Mutating a minibinder against human Hikeshi

The target was the human protein Hikeshi (HIKESHI).

Target sequence: MFGCLVAGRLVQTAAQQVAEDKFVFDLPDYESINHVVVFMLGTIPFPEGMGGSVYFSYPDSNGMPVWQLLGFVTNGKPSAIFKISGLKSGEGSQHPFGAMNIVRTPSVAQIGISVELLDSMAQQTPVGNAAVSSVDSFTQFTQKMLDNFYNFASSFAVSQAQMTPSPSEMFIPANVVLKWYENFQRRLAQNPLFW

Starting minibinder sequence: SPIQEEFEKLMERAEYYFEWAEKYYELGDKEYALLYFEFAARIFRKAAELAKKNNDPESYKEAIEYAEEAQKYAEEIQKELEK

Predicted structure:
Amino acid sequence: MFGCLVAGRLVQTAAQQVAEDKFVFDLPDYESINHVVVFMLGTIPFPEGMGGSVYFSYPDSNGMPVWQLLGFVTNGKPSAIFKISGLKSGEGSQHPFGAMNIVRTPSVAQIGISVELLDSMAQQTPVGNAAVSSVDSFTQFTQKMLDNFYNFASSFAVSQAQMTPSPSEMFIPANVVLKWYENFQRRLAQNPLFW
Amino acid sequence: SPIQEEFEKLMERAEYYFEWAEKYYELGDKEYALLYFEFAARIFRKAAELAKKNNDPESYKEAIEYAEEAQKYAEEIQKELEK
Repeated sequence: MFGCLVAGRLVQTAAQQVAEDKFVFDLPDYESINHVVVFMLGTIPFPEGMGGSVYFSYPDSNGMPVWQLLGFVTNGKPSAIFKISGLKSGEGSQHPFGAMNIVRTPSVAQIGISVELLDSMAQQTPVGNAAVSSVDSFTQFTQKMLDNFYNFASSFAVSQAQMTPSPSEMFIPANVVLKWYENFQRRLAQNPLFW
Repeated sequence: SPIQEEFEKLMERAEYYFEWAEKYYELGDKEYALLYFEFAARIFRKAAELAKKNNDPESYKEAIEYAEEAQKYAEEIQKELEK
């Protein structure tokens, strides 16, 4: 499973699975987004010899989707940062999402993840400035932020299990994301490099 | 010729990955550097196979030397990551 993060927005962890090997995240108001983080959730790796090709889709002037290859995630690179600002050229990459019928609004773009053979992934190169998808300090910060969020939210899930009427389900209080956000901002303000 | 054009396209793609692998390594992104060196090696070997089928030993030697260099970098980076 995958996650998708945009600065200043909630983490998305519920990708739309549009095929056995294809997953999609919606990005509303995509023109305000500069960078997107795609990462692997959970402990299930890609099958041997496989990885994920990450695409960005936006509507062109005719409302038709334009798909562009941003880069990759693999077992050896389980998270990556992609720059999507300035991706407005009309030329897309070849892509595996062409037959998908995804409901669109004019301001909504998509991140598509296609699970593919590594040999197939190597057949194309990322477009534009997306090929410069990570900076070491920013990547490390983002990874630490993701780890911090997971550990914080998980601790509240254990507490919620004692209060829920359905013991087989786990719940997180609605304000856990806000508590995490405030705690993370406080720590960052004290030391921008605390990560 | 179509075969020579395909060879040149493969070499350009492999060089793209090789050069970006070096940039990612310098930036400290060893995981992406490793991935791109591995992609470069795969594509250089594909180019070498094409040159061999076309009876072009000079192009074969060029492609295989680059493939081996890319693989060597990938192996060194993998050792760094396993520490």

All structures and binding outcomes described here were computed predictions, not measurements.

The first mutant carried Y17H and W20F, and its predicted affinity was far higher than that of the starting design. In the binder's first helix, Tyr17 had hydrogen-bonded to the backbone of target Gln124. His17 kept that bond and also bonded to the backbone of Ala122, as its two ring nitrogens allow. Phe20 settled against target Pro126 and Gly128, where Trp20 had made no lasting contact. Smaller rings may have fitted here more easily, but neither mutation was tested alone. This mutant became the incumbent, the design on which further mutations were made.

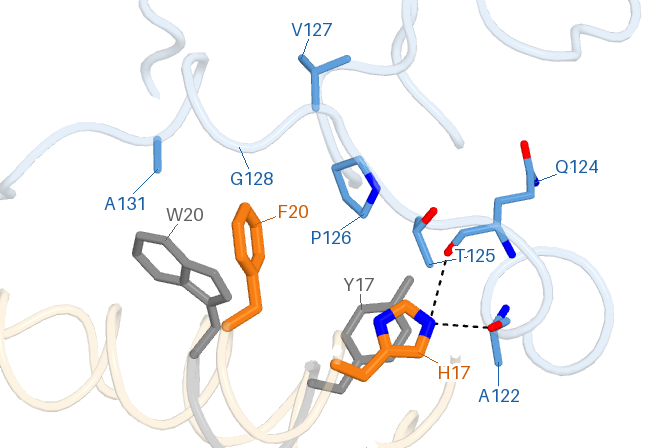
Y17H and W20F near target Ala122, Gln124, Pro126 and Gly128, with old side chains gray, new ones orange and target residues blue. The close-ups each come from a single predicted structure, whose polar contacts are dashed; a bond that most other predictions lack is treated as absent in the text.

With F20I, the modelled grip on the target neither tightened nor loosened, and the incumbent stayed. Ile20 gave up the ring's contacts with target Pro126 and Gly128, while binder Arg42 gained packing against target Leu118 and Ala122. The phenylalanine's contacts were apparently dispensable, or their loss was offset.

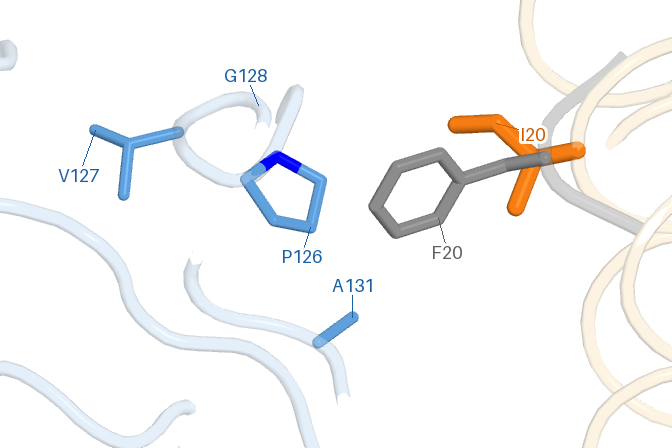
F20I near target Pro126, Val127, Gly128 and Ala131.

The combination F20L, Y24R, Y32I, I43Y and K46Q amounted to a large predicted setback and was dropped. The binder could no longer be placed reliably on the target. Its Tyr32, in the second helix, had bonded to the backbone of target Phe72 and lain against Phe72, Lys77, Ala80 and Phe82. Isoleucine has neither the hydroxyl nor the ring for that role, though the other mutations may have contributed.

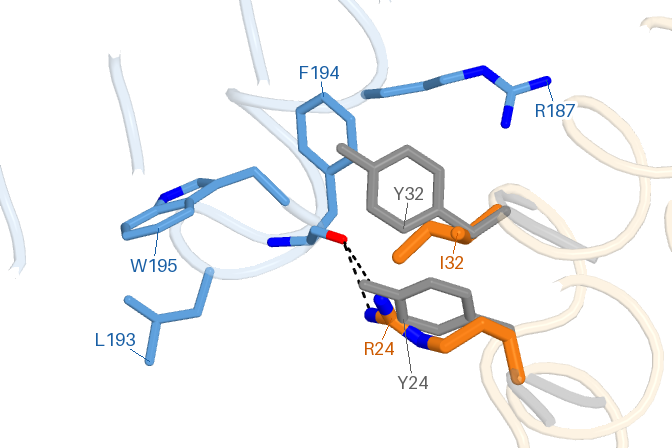
Y32I and Y24R, with the old binder overlaid on the new pose, near target Arg187, Leu193, Phe194 and Trp195.

Introduced into the first helix, K23L compromised the predicted affinity and was not kept. Lys23 had no stable partner on the target, Leu23 only grazed target Ala131, and binder Gly28 gained a backbone hydrogen bond to target Ser134. These contacts did not explain the loss. The position may simply suit a charged side chain that is comfortable in water.

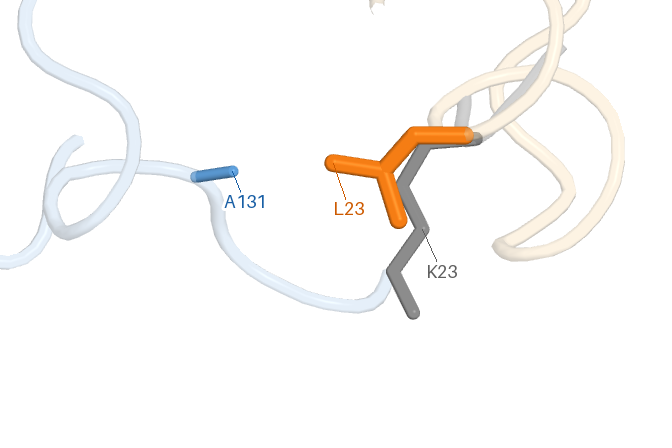
K23L near target Ala131.

The call for R13H, D29Y and L35I was that computed binding went sharply down, leaving the incumbent in place. No dependable binding position emerged. Binder Arg13 had hydrogen-bonded to target Gln123, Asp29 in the binder's loop had formed a salt bridge with target Lys77, and binder Leu35 had rested on target Phe72 and Thr74. Histidine's shorter reach, the lost negative charge and isoleucine's different branching were all plausible causes.

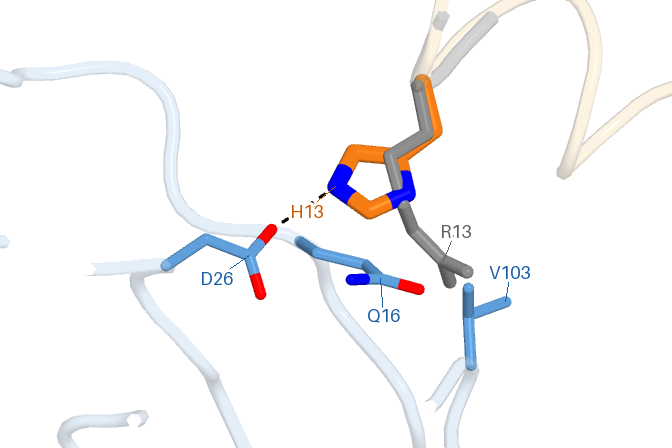
R13H, with the old binder overlaid on the new pose, near target Gln16, Asp26 and Val103.

E49Q, compared with the incumbent, was predicted to preserve affinity and was not adopted. Neither glutamate nor glutamine at this second-helix position engaged the target, so the charge there seemed to matter little.

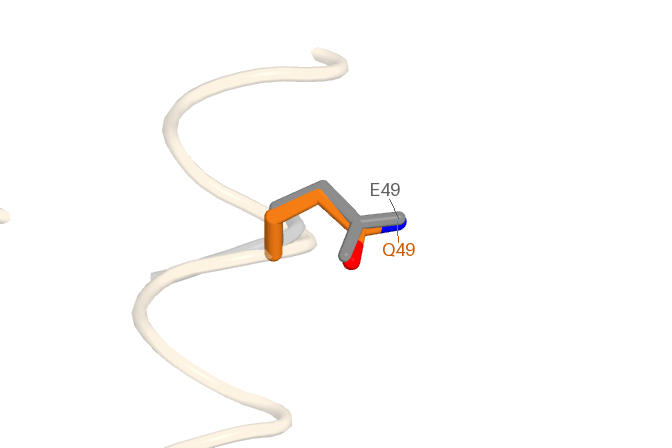
E49Q, with no target residue near enough to draw.

The mutant bearing Y16H, F20W, K23R, L27M and I43V had a higher computed affinity than the incumbent and replaced it. His16 still touched target Thr125 but lost the tyrosine's bonds to the backbone of Pro126 and Gly128. Trp20 lost the phenylalanine's packing, and Arg23 stayed clear of the target. Met27 and Val43 kept their predecessors' contacts with target Ser133 and Ala122, respectively. Binder Arg42 gained packing against target Leu118 and Ala122, but that had also happened with F20I to no benefit, so the contacts left this gain unexplained.

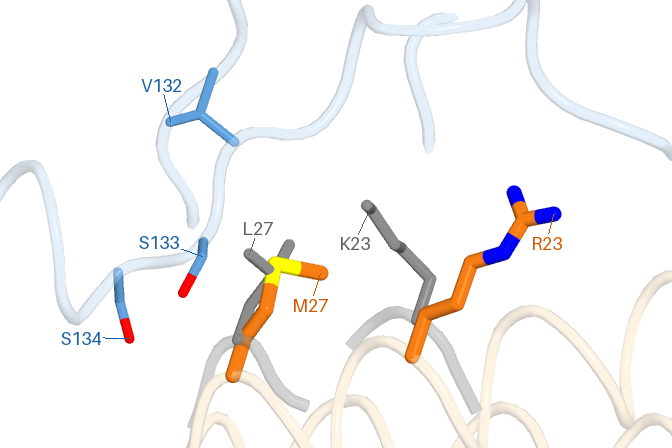
L27M and K23R near target Val132, Ser133 and Ser134.

With H16W, M27W and K30E, the predicted grip tightened, and all three were carried forward. Trp16 covered target Pro126 as well as Thr125. Trp27, at the end of the first helix, spread across target Ala131, Val132 and Ser133, whereas methionine had reached only Ser133. Binder position 30 stayed out of the interface. The broad indole rings probably helped by covering more of the target loops, although their shares could not be separated.

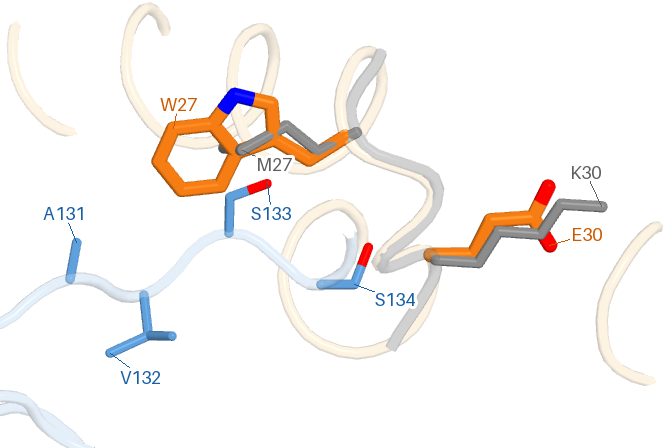
M27W and K30E near target Ala131, Val132, Ser133 and Ser134.

Taken together, W16N, H17N, E31L, V43W and K46Y were a large predicted setback and were discarded. The mutant had no convincing placement on the target. Asparagines replaced the binder rings that had lain along target Thr125, and Leu31 removed a negative charge beside target Lys77. Trp43 put great bulk where valine had met target Ala122. Crowding there would also fit the earlier mutant containing I43Y, but neither case isolated that position.

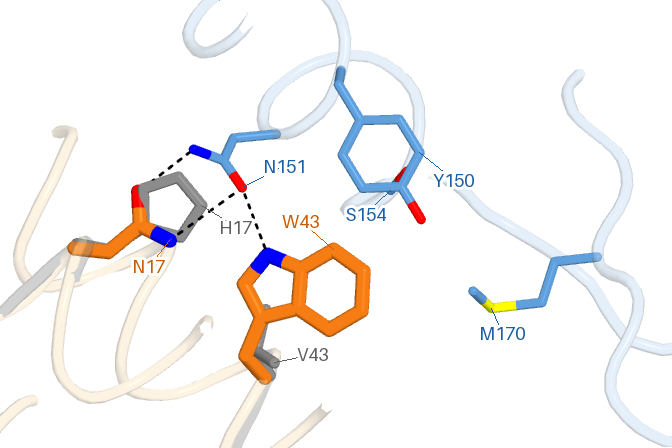
V43W and H17N, with the old binder overlaid on the new pose, near target Tyr150, Asn151, Ser154 and Met170.

Introduced together, L10M, W16Y, E26D, E30K and I64K slightly improved the predicted affinity, giving a new incumbent. Tyr16 stayed against target Thr125 and exchanged the tryptophan's packing against Pro126 for a hydrogen bond to its backbone, a natural partner for a hydroxyl. Met10 lost the leucine's faint contact with target Gln123, and binder positions 26, 30 and 64 made no regular target contact before or after. The new bond may have helped, but it was not tested separately.

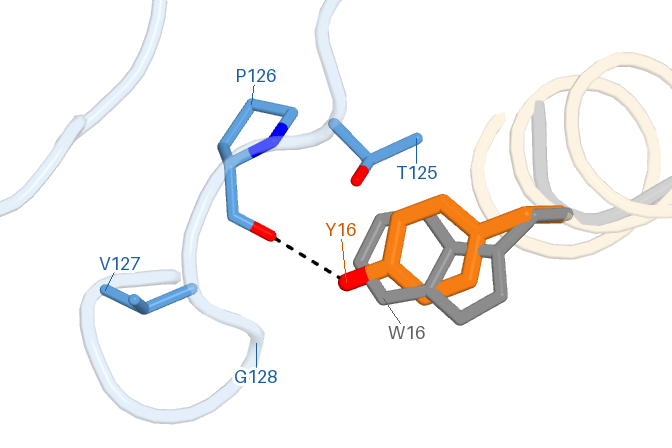
W16Y near target Thr125, Pro126, Val127 and Gly128.

For E12Q, Y16W and E31A, the call was that predicted binding stayed flat, so the incumbent remained. Trp16 traded the backbone bond back for packing against target Pro126. Ala31 still touched target Lys77 but no longer Gly76, and binder position 12 remained out of contact. Unless opposing effects cancelled, either large aromatic ring served about equally well at binder position 16.

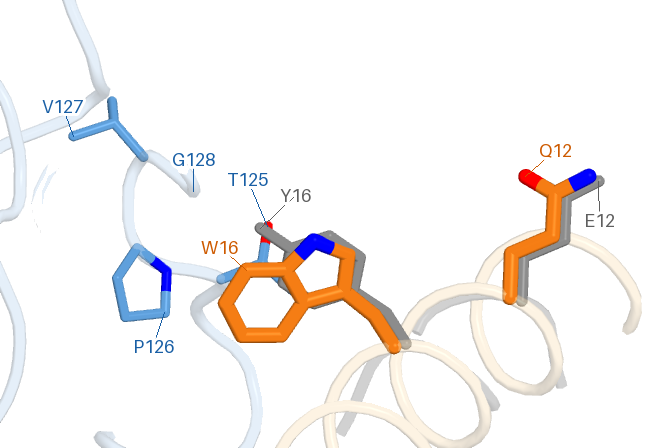
Y16W and E12Q near target Thr125, Pro126, Val127 and Gly128.

Y16L, D29Q and F39I, compared with the incumbent, were predicted to reduce affinity greatly and were rejected. The binder's position on the target became uncertain. Its Phe39 had sat in a hydrophobic patch formed by target Phe72, Leu118, Met121 and Ala122, which isoleucine would probably fill less well. Leu16 lacked the hydroxyl for bonding to target Pro126, and neutral Gln29 could not form the salt bridge with target Lys77. Any of these losses could have mattered.

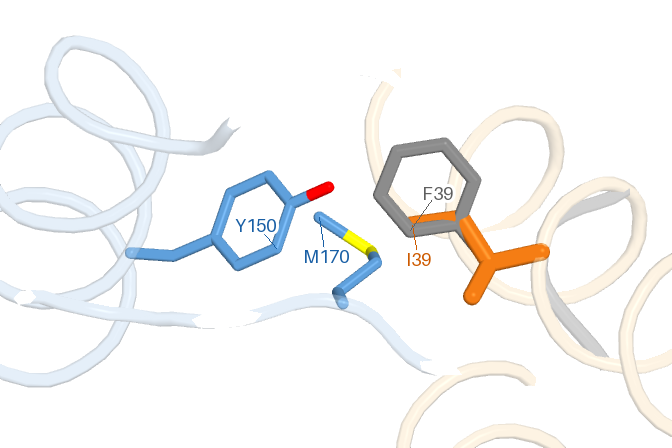
F39I, with the old binder overlaid on the new pose, near target Tyr150 and Met170.

The mutant with E31S and R45K had about the same computed affinity as the incumbent and was set aside. Ser31, like alanine before it, kept contact with target Lys77 and lost Gly76, while binder position 45 did not engage the target with either side chain. Despite the nearby lysine, Glu31's charge appeared unnecessary.

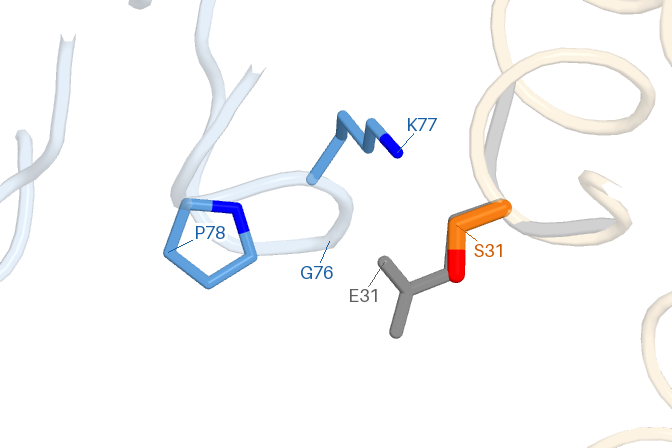
E31S near target Gly76, Lys77 and Pro78.

With Y24L, the modelled grip loosened greatly, and the incumbent stood. Tyr24, in the first helix, had only brushed target Ala131 and Val132, and Leu23's neighbor position now offered just a faint contact with target Ser133. The larger changes lay elsewhere: binder Trp20 came away from target Gly128 and Ala131, binder His17 left target Thr125, and binder Tyr16 picked up bonds to target Asn129. Tyr24 may therefore have braced the surrounding rings, which would make it important despite its light contact.

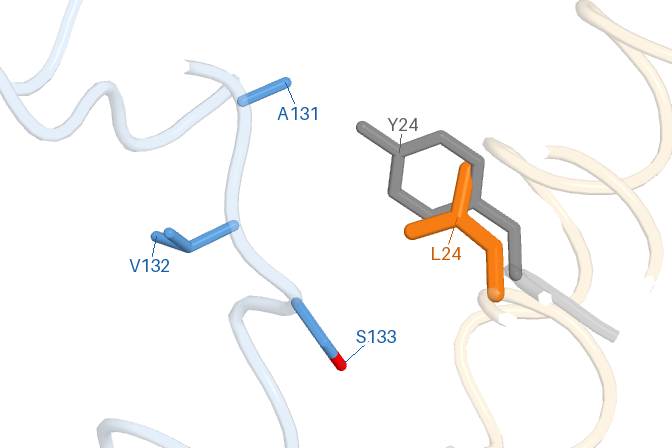
Y24L near target Ala131, Val132 and Ser133.

The best design overall was the incumbent established by L10M, W16Y, E26D, E30K and I64K. It was predicted to bind far better than the starting design, with a confidently modelled interface. Its net mutations were L10M, Y17H, K23R, E26D, L27W, I43V and I64K.

Final sequence: SPIQEEFEKMMERAEYHFEWAERYYDWGDKEYALLYFEFAARVFRKAAELAKKNNDPESYKEAKEYAEEAQKYAEEIQKELEK

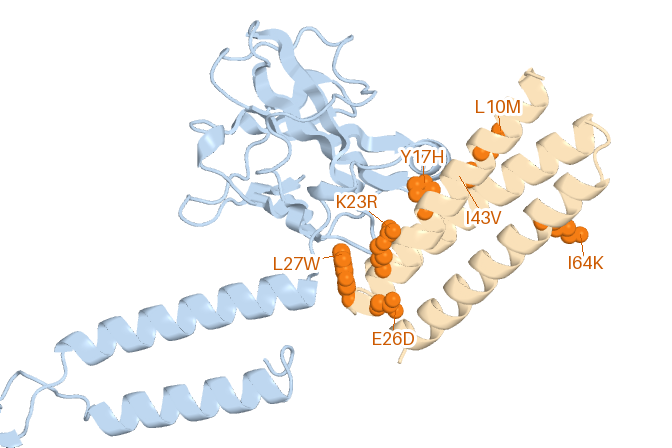
The whole final complex, with the target pale blue, the binder pale orange and side chains that differ from the start as orange spheres.

The predictions favored a first helix that laid rings along target residues 122 to 133: tyrosine or tryptophan at binder position 16, a backbone-bonding histidine at 17, tryptophan at 27 and a supporting tyrosine at 24. They also favored keeping binder Tyr32, Leu35, Tyr36 and Phe39 around target Phe72, and a compact hydrophobic residue at binder position 43 against target Ala122. Binder Arg13, Asp29 and Arg42 supplied polar partners for target Gln123, Lys77 and Asp119, respectively. Most of these preferences came from grouped mutations, and Tyr36 and Arg42 were never varied. Binder positions 20, 31, 45 and 49 tolerated change. The clearest things to avoid were leucine at 23 and especially at 24. With less certainty, the predictions also argued against bulky rings at 43, shortening Arg13, removing the charge of Asp29 and losing the aromatic side chains at 32 or 39.